Student: The target is peptidylprolyl isomerase from candidate division KSB1 bacterium: MKPEADHIEVQHILIGFYGSLPGQSLNRPQSEAEALAKQVFEQAQQGADFDALVRQYSNDAYPGRYKLANAGVATTEGEYDRRMMVTGFGDVAFQLEVGEIGMAAYDPEKSKYGWHIIKRLQ

The starting antibody Fv, numbered sequentially along each chain, is: VH: EVQLVESGGGLVQPGGSLRLSCAASGFTLSDYYMHWVRQAPGKGLEWVAEFRSGKDKSYYADSVKGRFTISADTSKNTAYLQMNSLRAEDTAVYYCARGGSLKVLFSPDYFEVYWGQGTLVTVSS VL: DIQMTQSPSSLSASVGDRVTITCRASQSIFKWLAWYQQKPGKAPKLLIYSASSLQSGVPSRFSGSRSGTDFTLTISSLQPEDFATYYCQQLFDNPRTFGQGTKVEIK

Backbone model:
Amino acid sequence: MKPEADHIEVQHILIGFYGSLPGQSLNRPQSEAEALAKQVFEQAQQGADFDALVRQYSNDAYPGRYKLANAGVATTEGEYDRRMMVTGFGDVAFQLEVGEIGMAAYDPEKSKYGWHIIKRLQ
Amino acid sequence: EVQLVESGGGLVQPGGSLRLSCAASGFTLSDYYMHWVRQAPGKGLEWVAEFRSGKDKSYYADSVKGRFTISADTSKNTAYLQMNSLRAEDTAVYYCARGGSLKVLFSPDYFEVYWGQGTLVTVSS
Amino acid sequence: DIQMTQSPSSLSASVGDRVTITCRASQSIFKWLAWYQQKPGKAPKLLIYSASSLQSGVPSRFSGSRSGTDFTLTISSLQPEDFATYYCQQLFDNPRTFGQGTKVEIK
Repeated sequence: MKPEADHIEVQHILIGFYGSLPGQSLNRPQSEAEALAKQVFEQAQQGADFDALVRQYSNDAYPGRYKLANAGVATTEGEYDRRMMVTGFGDVAFQLEVGEIGMAAYDPEKSKYGWHIIKRLQ
Repeated sequence: EVQLVESGGGLVQPGGSLRLSCAASGFTLSDYYMHWVRQAPGKGLEWVAEFRSGKDKSYYADSVKGRFTISADTSKNTAYLQMNSLRAEDTAVYYCARGGSLKVLFSPDYFEVYWGQGTLVTVSS
Repeated sequence: DIQMTQSPSSLSASVGDRVTITCRASQSIFKWLAWYQQKPGKAPKLLIYSASSLQSGVPSRFSGSRSGTDFTLTISSLQPEDFATYYCQQLFDNPRTFGQGTKVEIK
């Protein structure tokens, strides 16, 4: 575990499935969401335009950019406290180097909305 | 603090039109699902419409589809419900409500639903 | 459309009683159900979201549970201020249908 930054900015792609998101009529089953998430993650790691992938695939609102303050760090204007986020998302995001892409896999407790493909922007 | 204030209700004849407003404060309207819900006198709650300003999409109950249009003006942080071809069965108190966040990363599900005080629409000849 | 069948339509109970209200969804809605309290002349107030999560500021005597497509709102010890009509709403899909309501009357 490397030291975590106090403040980061990330962009992410959310891949959800049938029943994982309130108010969305997603038809893909969980197994197809997993396969899609791995495919999109590979594309992102190979240098595909991340913003374009967000537009194409994300079930979160575009642009899916979040300024985060780490646990115990005071938030500034436009930031969210890490502790308000899905746990799996924060655990991946704060371990990324700037420009690095990681994935928080679906977990019913830690990443309940699906898969998050996360790029650290700052 | 989060507040929603509806306005624009009143008495209108069948076939007429009204535009309801929902002025929001304490949050950015485009970050949330916005709903209109109505309640006829002495009756239960009926969902009417939903607007997702971040995705520029709207959805309507079958009973109002084609007659009602939901919209928003983000510069005024205000949502609107344009009601056309009004019928007697549209008589109700109309509430606007803030639904869940369009930013779905929040945990432990800080999806709060806030309601305005309602505005009465009466459709009568 | 997803139908929400709420029961009973009304009930009478004494202060201190345990009260249960049920909603049944016509298909799976997972945990995407909310419970509201509404007093005469007032806007609804959110009590429970995501089937079982208690909204901030709501007394702990209120609780929600889910078994498949059956959802239950429980008031563990009814208080005079709990006289109201209660509604469930599914938030899984459009339209966001409500149950018909349950009027709780204090004897």

Tutor: All structures and outcomes here come from comparing computed predictions of the interface, and none is measured.

Student: What does heavy K103L do?

Tutor: It probably ranks lower, so the starting design remains the incumbent. Heavy Lys103, in CDR-H3, lies against target Tyr66. The leucine variant cannot be placed reliably, leaving the cause unclear.

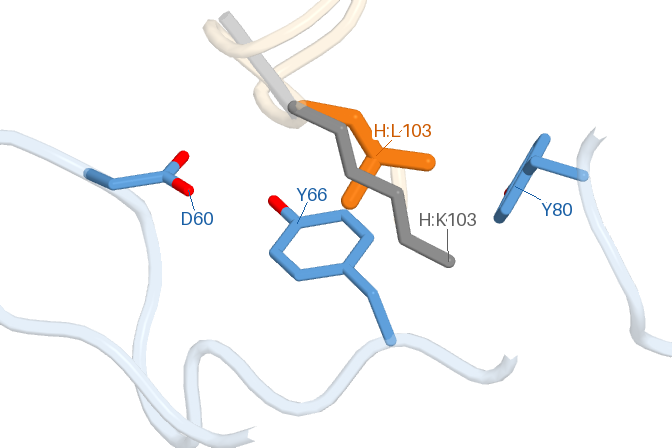
Heavy K103L near target Asp60, Tyr66 and Tyr80, with the old side chain gray, the new one orange and target residues blue. These views use one predicted model apiece and draw its polar contacts as dashes; a bond that most other predictions lack is treated as absent in the text.

Student: And heavy K55L+V104E with light W32T+D93I?

Tutor: That ranks worse. In the incumbent, heavy Val104 nestles among target Leu14, Leu21, Asp60 and Tyr113, and light Trp32 covers target Leu21 and Pro22. Light Asp93 hydrogen-bonds to target Ser25, while heavy Lys55 is peripheral. The variant's geometry is uncertain; a charge in the valine's pocket or the missing tryptophan could be responsible.

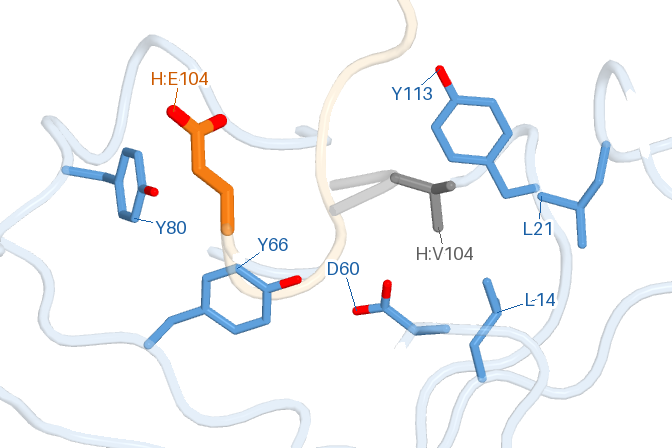
Heavy V104E, overlaid on the earlier pose, among target Leu14, Leu21, Asp60 and Tyr113.

Student: What about heavy G100H+L105I+S107A with light P95T?

Tutor: It ranks better and becomes the incumbent. Heavy His100 now reaches target Pro22. Heavy Ile105 keeps the leucine's contacts with target His12, Tyr66, Met85 and Phe89 and adds a backbone hydrogen bond to Val86. The backbone of heavy Ala107 bonds to target Met84 and Lys112. Light Thr95 makes no lasting contact, and light Asp93 and Arg96 lose their hydrogen bonds. Firmer anchoring of CDR-H3 may outweigh those losses, though no substitution is isolated.

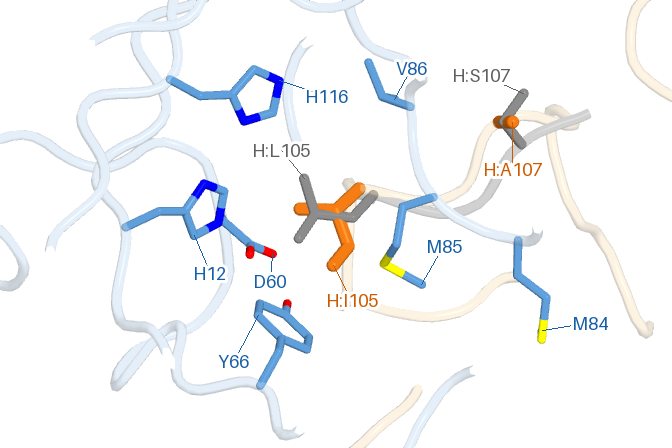
Heavy L105I+S107A beside target His12, Tyr66, Met84, Met85 and Val86.

Student: How does light F30W fare?

Tutor: Predicted binding is far weaker. Light Phe30, in CDR-L1, rests on target Tyr18 and Gly19. With tryptophan, no dependable arrangement emerges; perhaps the larger ring does not fit against that loop.

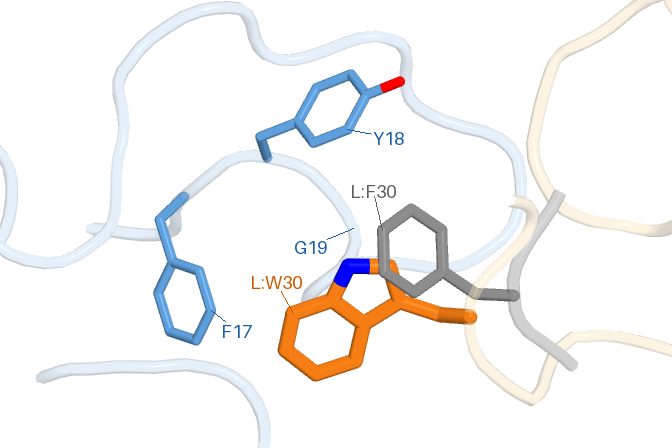
Light F30W beside target Phe17, Tyr18 and Gly19.

Student: And heavy P108E?

Tutor: This step ranks far higher and is carried forward. Heavy Pro108 only grazes target Met84, Lys112 and Tyr113, and glutamate only grazes the latter two, so the contacts do not explain the gain. Attraction to the lysine or a freer CDR-H3 backbone might contribute.

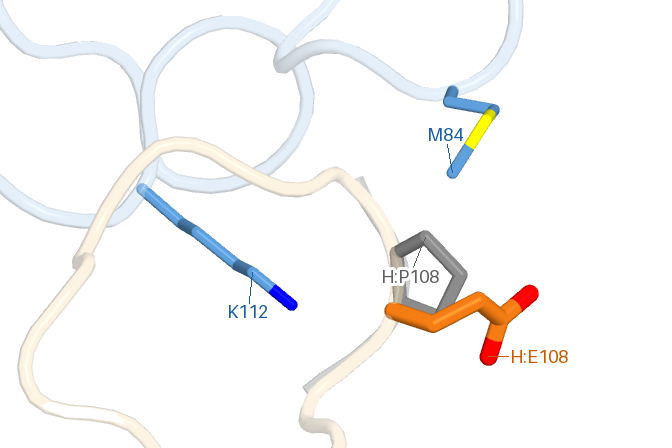
Heavy P108E near target Met84 and Lys112.

Student: What happens with light W32L?

Tutor: It ranks far lower. Light Trp32 hydrogen-bonds to the backbone of target Gly19 while covering Leu21 and Pro22. The variant has no trustworthy placement, plausibly because leucine's side chain offers neither a broad ring nor a hydrogen-bond donor.

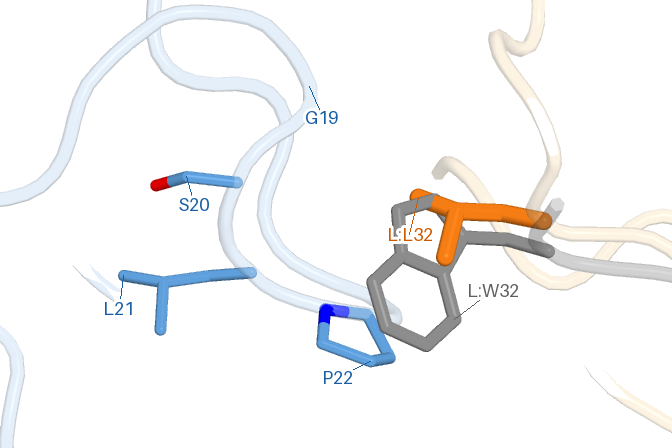
Light W32L against target Gly19, Ser20, Leu21 and Pro22.

Student: And heavy L102G+I105V?

Tutor: The pair ranks worse. Heavy position 102 stays at the edge of target Asp60 and Ala61, and heavy Val105 keeps the isoleucine's partners, but heavy Lys103 loses a hydrogen bond to target Tyr80. Glycine may loosen the loop, or valine may fill the pocket less fully.

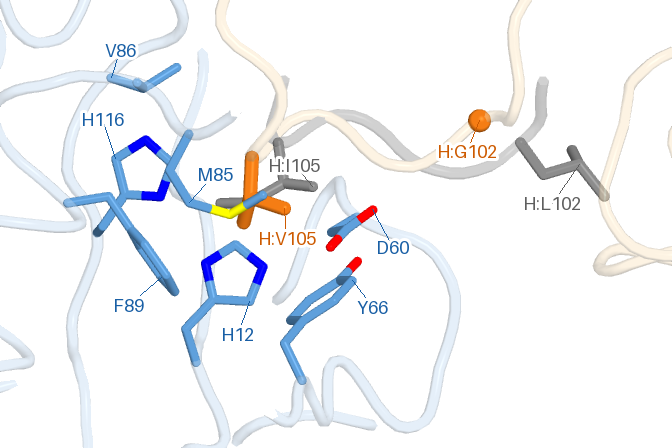
Heavy L102G+I105V with target His12, Asp60, Tyr66, Met85 and Phe89.

Student: What of heavy R52S+I105L+E108I with light F30A?

Tutor: That ranks far worse, and the antibody sits differently. Heavy Ser52 lacks the arginine's bond to target Gly23. Heavy Leu105 leaves the pocket for target Pro22 and Asp60, while heavy Ile108 settles on target Met84 and Met85. Light Ala30 moves from target Tyr18 and Gly19 to target Pro108 and Glu109. Such a rearrangement cannot be pinned on one substitution.

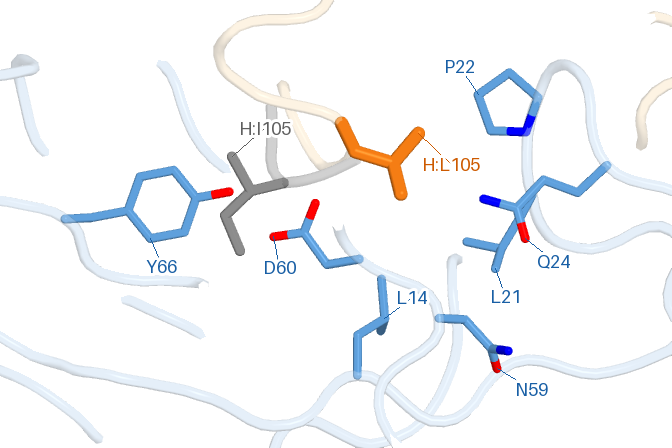
Heavy I105L with target Leu21, Pro22, Asp60 and Tyr66.

Student: How about light F30I?

Tutor: Predicted binding is weaker. Isoleucine merely brushes target Tyr18 and Gly19, where phenylalanine sits snugly, and light Phe92 also loses contact with that glycine. A flat ring seems to suit this surface better than a branched chain.

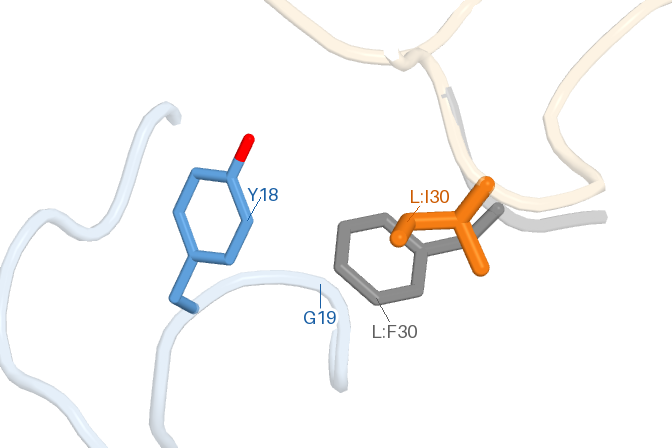
Light F30I beside target Tyr18 and Gly19.

Student: And heavy K103L+F106Y?

Tutor: It ranks higher, giving a new incumbent. Heavy Leu103 leans on target Tyr80, replacing the lysine's hydrogen bond. Heavy Tyr106 keeps the ring contacts with target Tyr80, Met84 and Met85, and bonds to the backbone of Asp81, whereas phenylalanine has a backbone bond to target Tyr113. Heavy Leu102 also gains target Pro22 and Tyr113. Since K103L alone probably hurts the starting design, the tyrosine or the altered loop may make the difference.

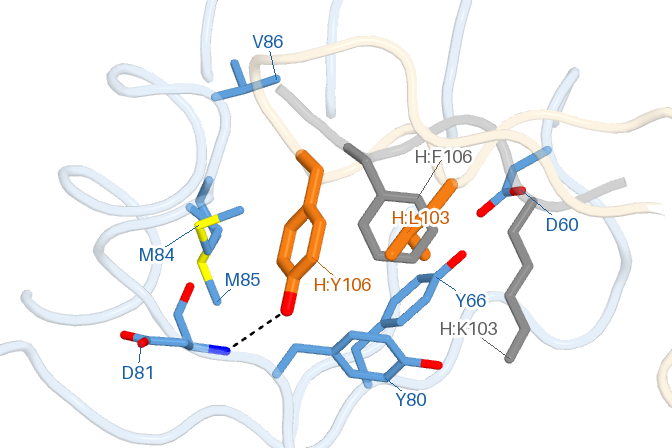
Heavy K103L+F106Y near target Tyr80, Asp81, Met84 and Met85.

Student: What comes of heavy L103K+V104L+Y106N with light F30M?

Tutor: It ranks far lower. Heavy Asn106 gives up the ring contacts and the bond to target Asp81, and light Met30 holds target Gly19 but not Tyr18. Heavy Lys103 and Leu104 keep their positions' partners and even add some, so the lost aromatic rings are the likelier cause.

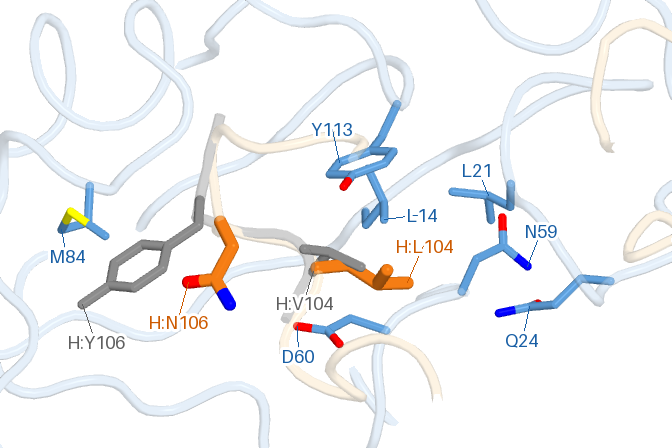
Heavy V104L+Y106N with target Leu14, Leu21, Asp60, Met84 and Tyr113.

Student: And heavy I105L+Y106S with light D93E+N94E?

Tutor: Binding is predicted to be much weaker. Heavy Leu105 and Ser106 only skim the target, giving up the patch around its Tyr66, Tyr80 and Phe89. Light Glu93 stays marginal, while light Glu94 gains hydrogen bonds to target Ser25. Those polar gains apparently cannot replace the hydrophobic core.

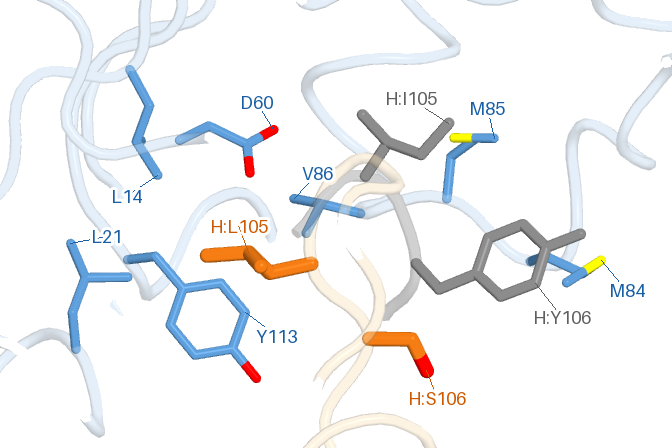
Heavy I105L+Y106S near target Met84, Met85, Val86 and Tyr113.

Student: What about heavy L29I+G99S+D109E with light S28A?

Tutor: This ranks better and takes over as incumbent. Heavy Glu109 keeps the aspartate's salt bridge to target Lys112 and hydrogen bond to Tyr113, and its longer chain now lies against both. Heavy Ile29 and Ser99 make no persistent contact, and light Ala28 just brushes target Tyr18. The glutamate is a plausible cause, though untested alone.

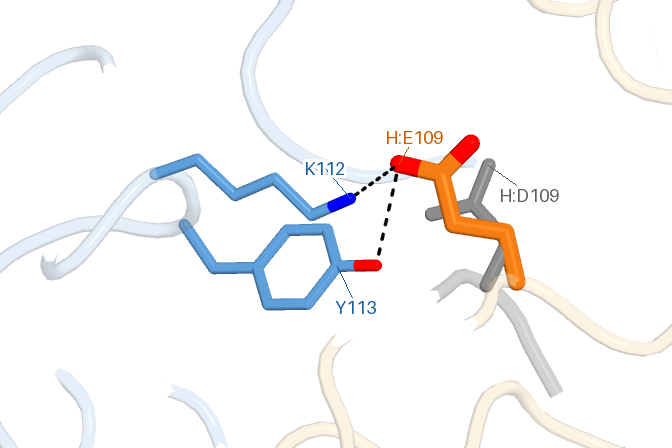
Heavy D109E beside target Lys112 and Tyr113.

Student: How does heavy Y106F do?

Tutor: It ranks far worse. The ring still meets target Tyr80 and Met84, but loses Met85 and the hydrogen bond to the Asp81 backbone. Only the hydroxyl is removed, so this step isolates its value here; it probably holds the ring in position.

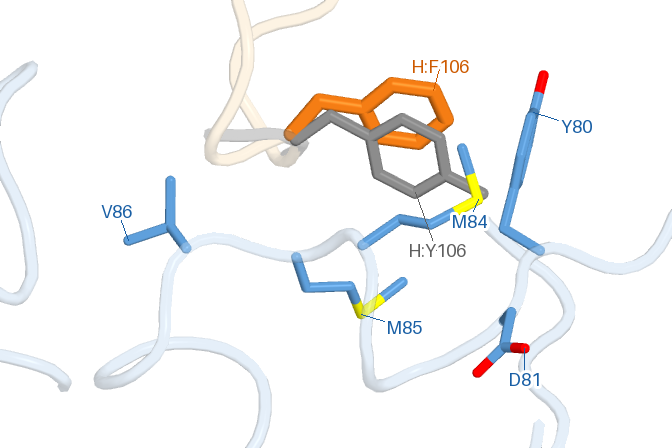
Heavy Y106F among target Tyr80, Asp81, Met84 and Met85.

Student: And heavy I105M+A107L with light F92M+D93E?

Tutor: Predicted binding is far weaker. Heavy Met105 loses the isoleucine's pocket contacts, and heavy Leu107 loses the alanine's backbone bonds to target Met84 and Lys112. Light Met92 keeps target Tyr18 and Gly23 but not Gly19, and light Glu93 remains peripheral. The longer heavy-chain side chains may keep CDR-H3 from seating.

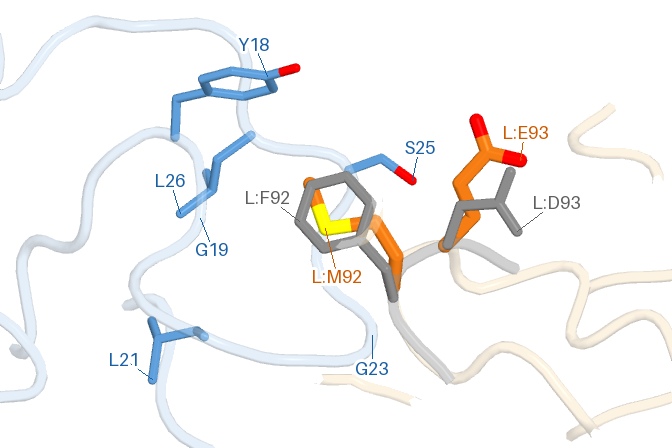
Light F92M+D93E near target Tyr18, Gly19, Gly23 and Ser25.

Student: What does heavy I29L+I105L+A107S+E109D give?

Tutor: A design that ranks far lower. Heavy Leu105 trades target Tyr80 for Met85, and heavy Asp109 keeps its polar bonds but loses the glutamate's close packing. Heavy Ser107 adds a bond to target Met84, and heavy Leu29 stays out of contact. Meanwhile heavy Leu103 loses target Tyr80, and heavy Tyr106 its bond to target Asp81. Together, these conservative substitutions appear to shift their neighbours.

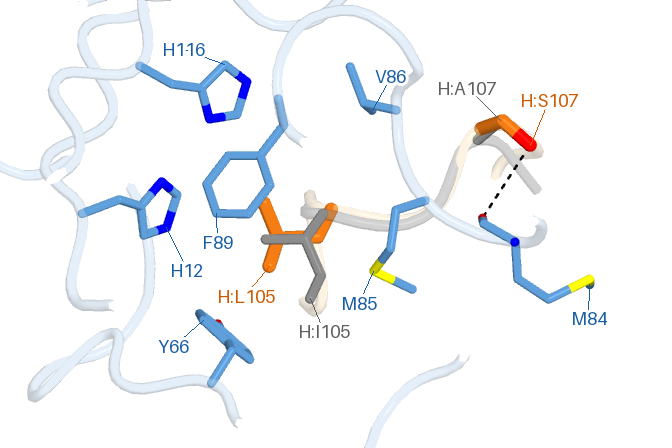
Heavy I105L+A107S with target Tyr66, Met84, Met85, Val86 and Phe89.

Student: Which design is best overall?

Tutor: The incumbent with heavy L29I+G99S+G100H+K103L+L105I+F106Y+S107A+P108E+D109E and light S28A+P95T, which ranks far better than the start and has a confidently predicted interface: VH: EVQLVESGGGLVQPGGSLRLSCAASGFTISDYYMHWVRQAPGKGLEWVAEFRSGKDKSYYADSVKGRFTISADTSKNTAYLQMNSLRAEDTAVYYCARSHSLLVIYAEEYFEVYWGQGTLVTVSS VL: DIQMTQSPSSLSASVGDRVTITCRASQAIFKWLAWYQQKPGKAPKLLIYSASSLQSGVPSRFSGSRSGTDFTLTISSLQPEDFATYYCQQLFDNTRTFGQGTKVEIK

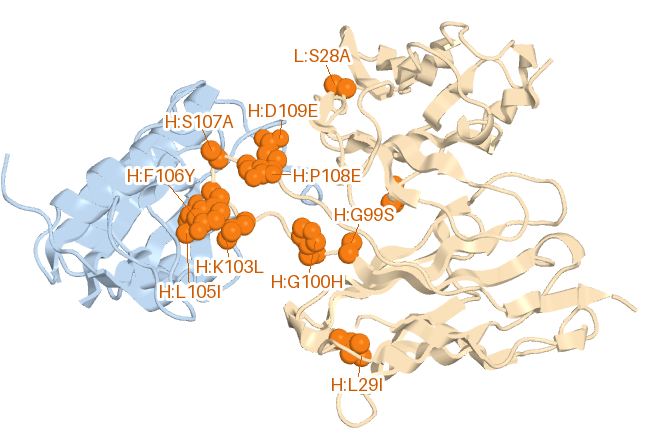
The final complex, with the target pale blue, the binder pale orange and side chains that differ from the start as orange spheres.

Student: So what does this target want from a binder?

Tutor: The predictions favor a hydrophobic CDR-H3 held by hydrogen bonds. Heavy Val104 meets target Leu14 and Asp60, heavy Ile105 fits against target Tyr66, Tyr80 and Phe89, and heavy Tyr106 supplies both a ring and a hydroxyl that reaches target Asp81. They also favor a small heavy Ala107 and glutamates at heavy 108 and 109, near target Lys112. Of these, only positions 106 and 108 are supported by single substitutions.

On the light chain, they favor aromatic Phe30, Trp32 and, less certainly, Phe92 against the target loop from Tyr18 to Gly23. They disfavor replacing those rings, even with a larger one at light 30, removing the hydroxyl at heavy 106, and combinations that pull heavy 105 and 106 off their hydrophobic patch.